The starting design was a 120-residue nanobody set against Rpo5, a subunit of DNA-directed RNA polymerase from a Candidatus Woesearchaeota archaeon.

Target: MPKTIKIQDHILVPKHVLLTKEEAQALFSKYNITPSQMPMISAKDPAIKELNAEVGDVIKVLRNSQTEKDAVFFRIVKAD

Starting nanobody: QVQLQESGGGSVQAGGSLRLSCVASGSIFSNLPVDWYRQAPGKQRELVAGILLIGTTYYGDFVKGRFTISRDNAKNTVYLQMDSLKPEDTAVYYCAAYELRTSGSTRSYWGHGTQVTVSS

A model of the two together, with the target as the first chain:
Amino acid sequence: MPKTIKIQDHILVPKHVLLTKEEAQALFSKYNITPSQMPMISAKDPAIKELNAEVGDVIKVLRNSQTEKDAVFFRIVKAD
Amino acid sequence: QVQLQESGGGSVQAGGSLRLSCVASGSIFSNLPVDWYRQAPGKQRELVAGILLIGTTYYGDFVKGRFTISRDNAKNTVYLQMDSLKPEDTAVYYCAAYELRTSGSTRSYWGHGTQVTVSS
């Protein structure tokens, strides 16, 4: 079932997308990723707190850039 | 190596519609997360829409329901349906796809862009 999710889109902050659990699981399976090896972000981080993320959720981060070196990267939500 | 090619751009009058396509080529096709971006002259590139591995979508705030991203896996194609076009939608539109690394960073692939021009 297709699903549309909201993004965190404040002018001074990179865009943050909270993945559904199904999308996160698919990502880990496709790339053979162990979640404990991923970079982490606090659930209370101002950039994501409006997304109501839970510990273990995955965040896609989209940075604006004028080059192909734009970092799109993923982080996992951790407890403080 | 994955290469992306956008198509479907062109000129339309305000209120019109266009459908952009992003076709992936290469010897290995796989579902990748795909984003559409746009860039007008003198402005920063901005996110238009994205579609994740199993089909979940998201949109930039300015889209306000006017655009729809979708994917046809059989054709290795991602679409951006653009309705109710406005002159401020005039830009070069790019698709980008991402392969995730264990570090959480990505390898990105970009198309060359397709021009959309909306006249009043």

The structures here were computed, and every change in binding is a model's prediction, with nothing measured. Residues are numbered sequentially along each chain, without an antibody numbering scheme.

The nanobody's CDR2 loop lay against the target helix carrying Glu23, while CDR3 covered a hydrophobic patch around the target's Tyr31 and Phe74. In CDR1, Asp35 formed a salt bridge with the target's Lys60. Each mutant was built on the best design so far, called the working design.

The first mutant, L52Y, replaced a CDR2 leucine that rested against the target's Leu19 and Glu23. In the model, it appeared to leave the binder far worse at binding. No reliable pose emerged, perhaps because the space that suited leucine could not take an aromatic ring.

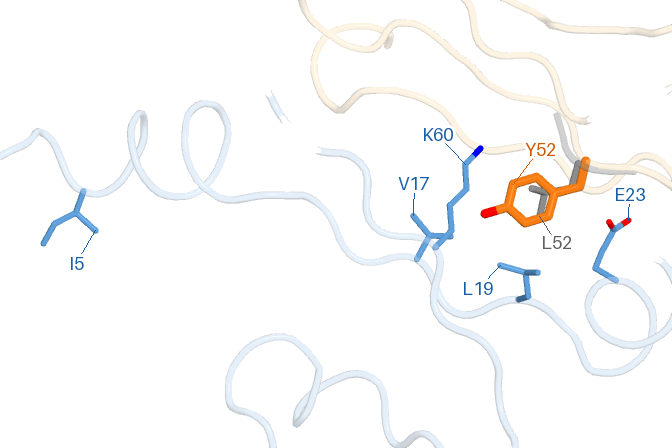
L52Y near the target's Leu19 and Glu23, with the old side chain gray, the new one orange and target residues blue. The close-ups each come from a single predicted structure, whose polar contacts are dashed; the text goes by what most predictions agree on, which may be fewer bonds.

I54F changed a CDR2 isoleucine that leaned on the target's Glu22 and Glu23. This variant was predicted to bind worse. The phenylalanine kept those contacts and reached the target's Ala26, but the binder's Leu53 lost touch with the target's Lys30. The ring may have displaced its neighbor, a cost that new contacts elsewhere did not repay.

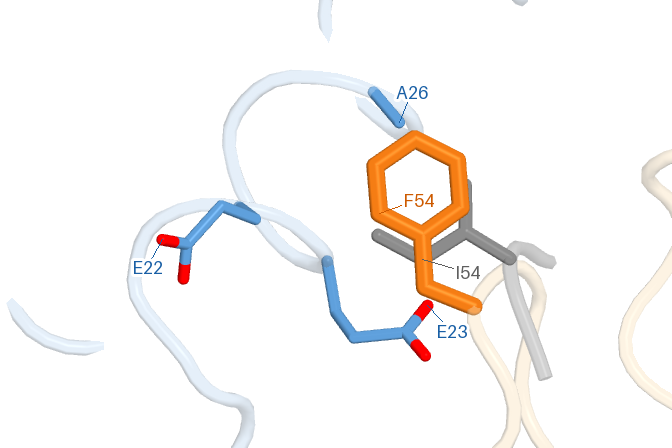
I54F with the target's Glu22, Glu23 and Ala26.

S105T altered a CDR3 serine that only grazed the target's Val72 and Phe73. The prediction classed it as affinity-neutral. Threonine was just as loosely engaged, so its extra methyl group probably had little to do.

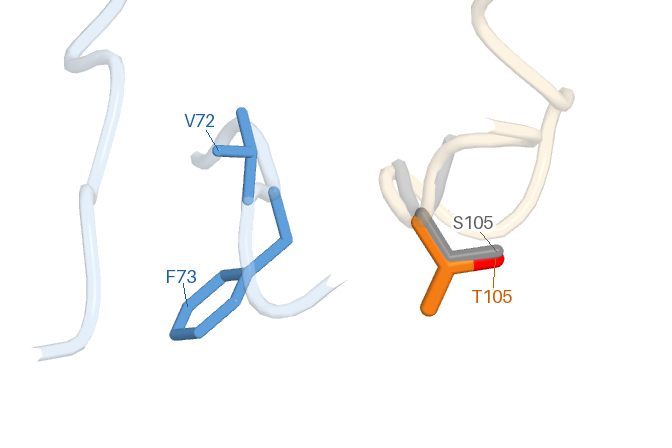
S105T beside the target's Val72 and Phe73.

T56Q replaced a CDR2 threonine that touched the target's Lys3 and Ile5 and hydrogen-bonded to Glu23. Predicted affinity moved upward, and this became the working design. Glutamine gave up Lys3 and Ile5, settled against the target's Leu19 and Thr20, and hydrogen-bonded to the backbone of Leu18 and Thr20. Its longer reach likely let the amide find polar partners, while its own backbone still held Glu23.

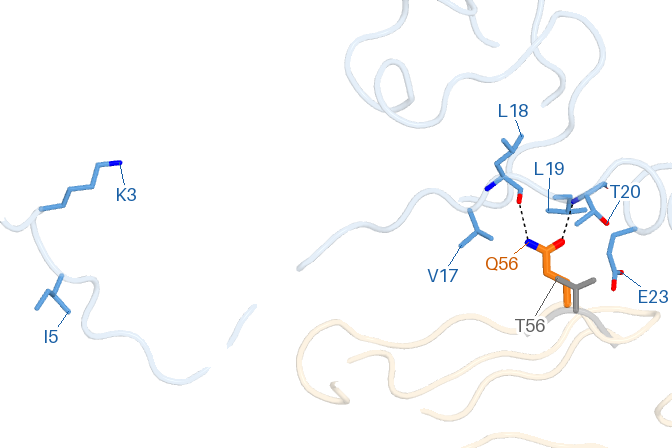
T56Q with the target's Lys3, Ile5, Leu18, Leu19, Thr20 and Glu23.

S103M changed a CDR3 serine that brushed the target's Pro39. Modelled binding was no better or worse. Methionine skimmed the target's Gln37 and Pro39, apparently burying too little of itself to matter.

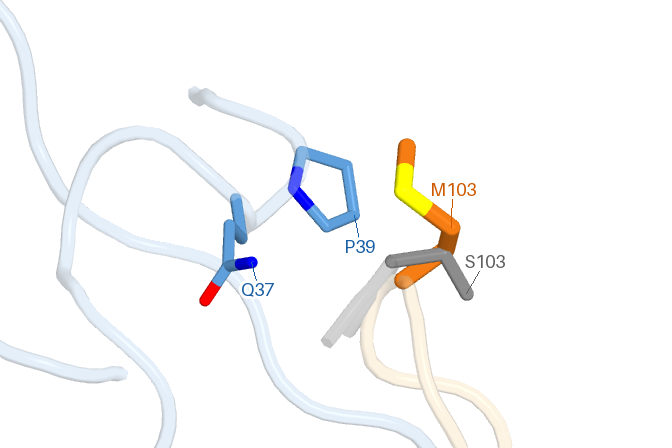
S103M near the target's Gln37 and Pro39.

L100I reshaped the CDR3 leucine lying on the target's Leu27, Tyr31, Ile33 and Phe74. The computed interface bound about the same. Isoleucine lost Ile33 but kept the rest, which suggests that the patch tolerated a differently branched hydrophobic side chain.

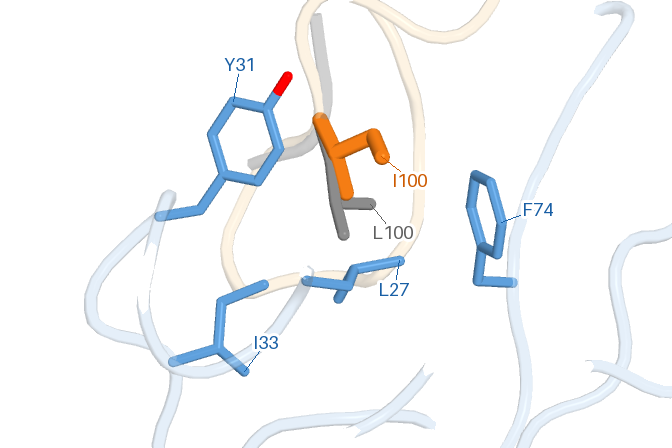
L100I among the target's Leu27, Tyr31, Ile33 and Phe74.

L53M+Y98Q+T106K changed three binder positions. Leu53 had nestled against the target's Ala26, Leu27 and Lys30, Tyr98 against Val72, and Thr106 against Val72 and Phe74, with a hydrogen bond to the Val72 backbone. The combination was predicted to be strongly affinity-reducing. The model found no convincing placement, and although polar side chains may have suited the Val72 surface poorly, no single substitution could be blamed.

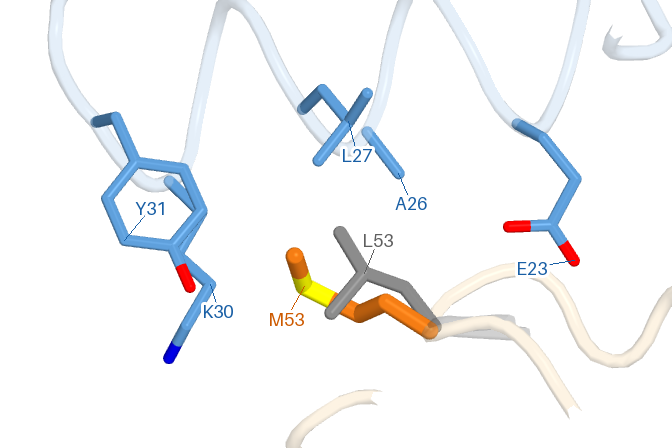
L53M, overlaid on the earlier pose, with the target's Ala26, Leu27 and Lys30.

Y58K replaced a CDR2 tyrosine that lay on the target's Val17, Lys60 and Leu62 and hydrogen-bonded to Lys60. Expected affinity fell sharply. There was no dependable pose to inspect, but losing the ring and putting a positive charge beside the target's lysine were both plausible costs.

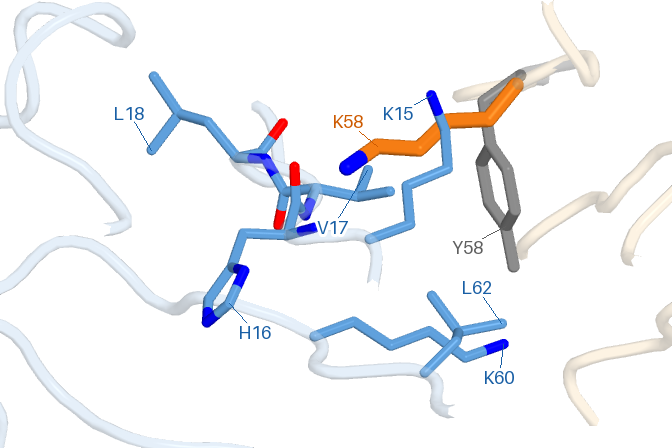
Y58K, overlaid on the earlier pose, with the target's Val17, Lys60 and Leu62.

L100Y returned to the leucine on the target's Leu27, Tyr31, Ile33 and Phe74. In the model, the binder appeared better at binding, and the substitution joined Gln56 in the working design. Tyrosine let go of Leu27 and kept the other contacts. Its flat ring probably suited the aromatic Tyr31 and Phe74 better than leucine or isoleucine had.

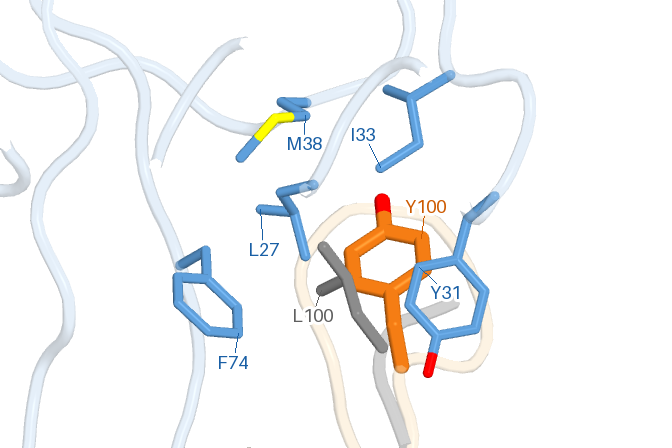
L100Y with the target's Leu27, Tyr31, Ile33 and Phe74.

Q56V replaced the glutamine that hydrogen-bonded to the backbone of the target's Leu18 and Thr20. This variant was predicted to bind far worse, and its pose was left uncertain. Valine is shaped much like the original threonine but has no hydroxyl, so the position seemed to need a side chain able to hydrogen-bond.

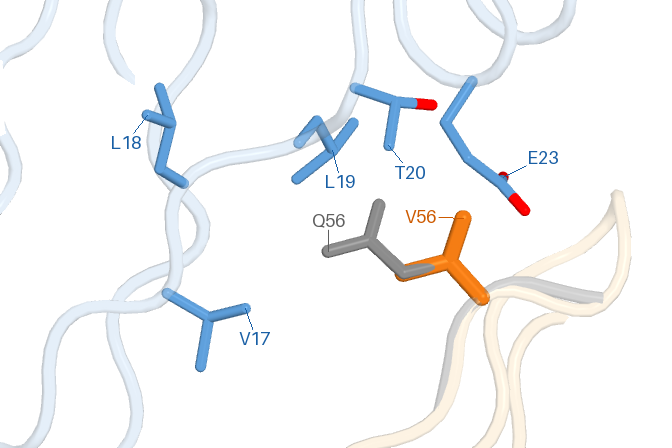
Q56V, overlaid on the earlier pose, with the target's Leu18, Leu19, Thr20 and Glu23.

L32A+L52R+S103D touched all three CDRs. The binder's Leu32 had made only glancing contact with the target's Lys30 and Tyr31, and Ser103 with Gln37 and Pro39, while Leu52 sat on Leu19 and Glu23. The model classed the mutant as strongly affinity-reducing and could not place it with confidence. Given the L52Y result, the long, charged arginine was a natural suspect, though it was not tested alone.

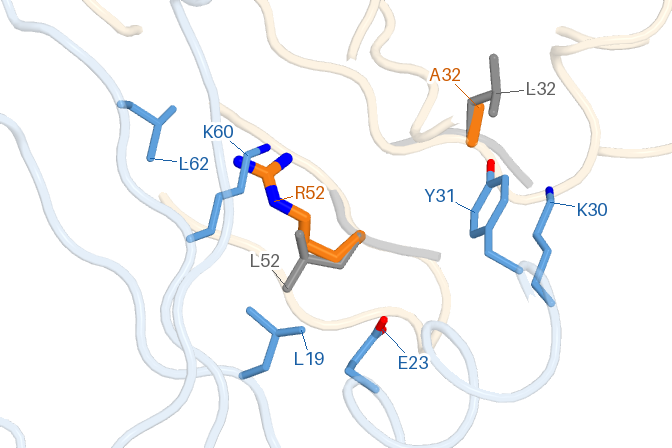
L52R and L32A, overlaid on the earlier pose, with the target's Leu19, Glu23, Lys30 and Tyr31.

Q56S+E99R+S103K changed the glutamine bonded to the target's Leu18 and Thr20, along with two peripheral CDR3 residues, Glu99 near the target's Tyr31 and Ser103 near Pro39. Predicted affinity rose, and all three substitutions entered the working design. Serine traded glutamine's backbone partners for a hydrogen bond to the target's Glu23, again consistent with a need for polarity at position 56.

The binder's Arg99 and Lys103 stayed at the fringe, but its Tyr98 now reached the target's Phe74 and hydrogen-bonded to Lys60. That closer fit may have helped, although the gain could not be assigned to any one substitution.

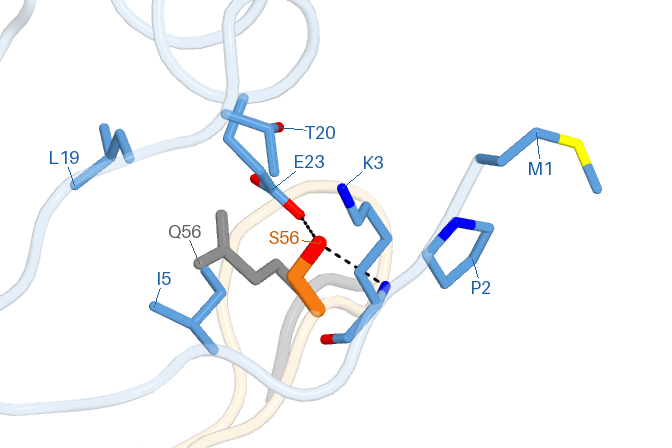
Q56S with the target's Leu19, Thr20 and Glu23.

Y100Q replaced the tyrosine resting on the target's Tyr31, Ile33 and Phe74. The binder appeared far worse at binding in the model, which produced no trustworthy pose. Leucine, isoleucine and tyrosine had all offered this patch a broad nonpolar surface, and a polar amide was probably a poor stand-in.

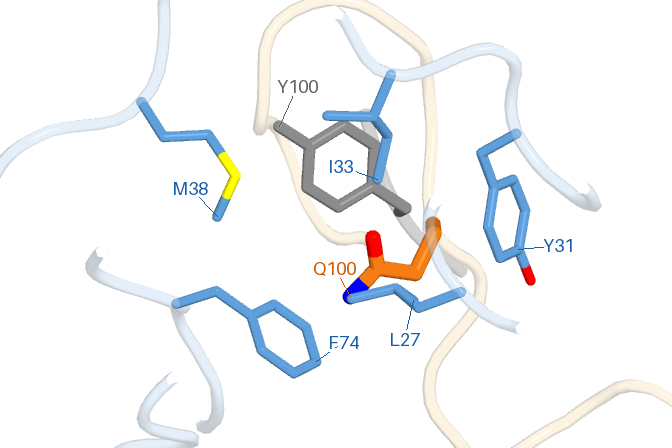
Y100Q, overlaid on the earlier pose, with the target's Tyr31, Ile33 and Phe74.

G104P changed the CDR3 glycine whose backbone hydrogen-bonded to that of the target's Phe74. Computed binding was far weaker, with no settled pose. Proline has no backbone NH to donate and restricts how a loop can bend, and either property could have broken the pairing.

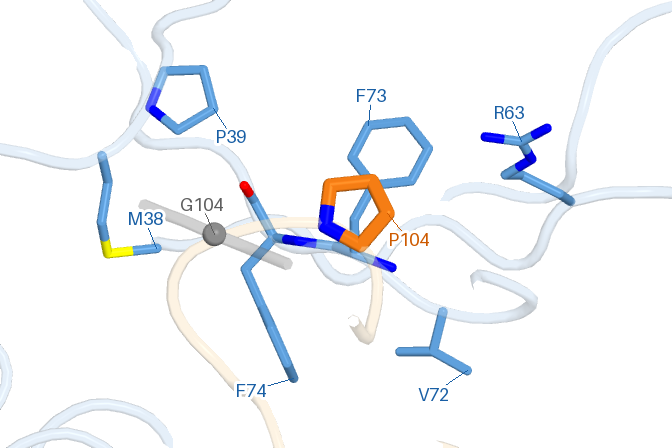
G104P, overlaid on the earlier pose, with the target's Val72, Phe73 and Phe74.

L52G removed the side chain that sat against the target's Leu19 and Glu23. The prediction marked it as strongly affinity-reducing. The model gave no reliable complex, perhaps because glycine left a gap and loosened CDR2. Together with the tyrosine and arginine mutants, this pointed to a site suited to a medium-sized hydrophobic residue.

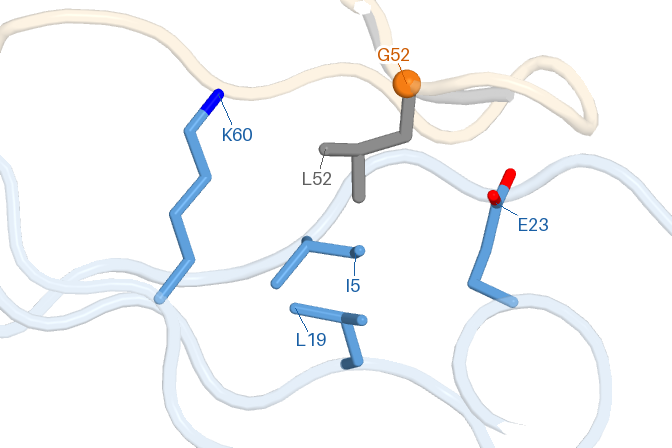
L52G, overlaid on the earlier pose, with the target's Leu19 and Glu23.

S105T was then tried on the updated working design, where the serine still only skimmed the target's Val72 and Phe73. Predicted affinity hardly moved, and serine was kept. This time threonine pressed against Phe73, and the binder gained contacts elsewhere with the target's Leu62, Gln66 and Asp70. The contacts did not explain why this brought no benefit.

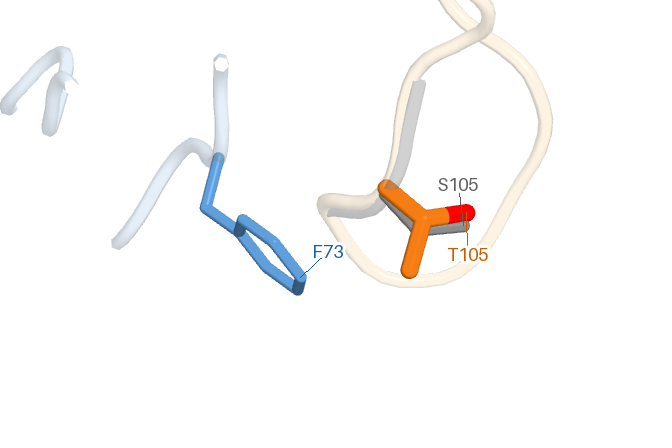
S105T beside the target's Phe73.

The best design overall was the one reached with Q56S+E99R+S103K, which differed from the start by T56S+E99R+L100Y+S103K. It was predicted to bind far better than the starting nanobody, with a confidently modelled interface.

Final nanobody: QVQLQESGGGSVQAGGSLRLSCVASGSIFSNLPVDWYRQAPGKQRELVAGILLIGSTYYGDFVKGRFTISRDNAKNTVYLQMDSLKPEDTAVYYCAAYRYRTKGSTRSYWGHGTQVTVSS

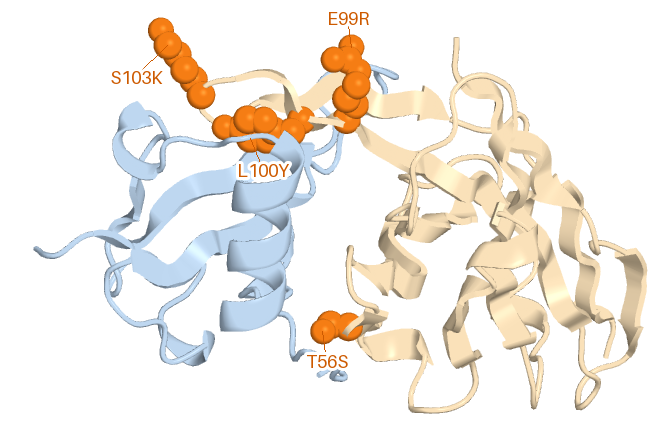
The final complex, with the target pale blue, the binder pale orange and the side chains that differ from the start as orange spheres.

For this target, the predictions favored a CDR2 fitted closely around the target's Glu23, with backbone hydrogen bonds from binder residues 53 to 56. They favored leucine at binder position 52, isoleucine over phenylalanine at 54, and a hydrogen-bonding side chain such as glutamine or serine at 56. The target's Lys60 was met by the binder's Asp35, Tyr58 and Tyr98, though only Tyr58 was probed on its own.

In CDR3, the predictions favored a hydrophobic residue at 100, with tyrosine the best of those tried against the target's Tyr31, Ile33 and Phe74, and glycine at 104 for backbone pairing with Phe74. Binder positions 103 and 105 tolerated the single substitutions tried but gained nothing from them. The changes to avoid, by these predictions, were a much larger or smaller residue at 52, valine at 56, lysine at 58, glutamine at 100 and proline at 104.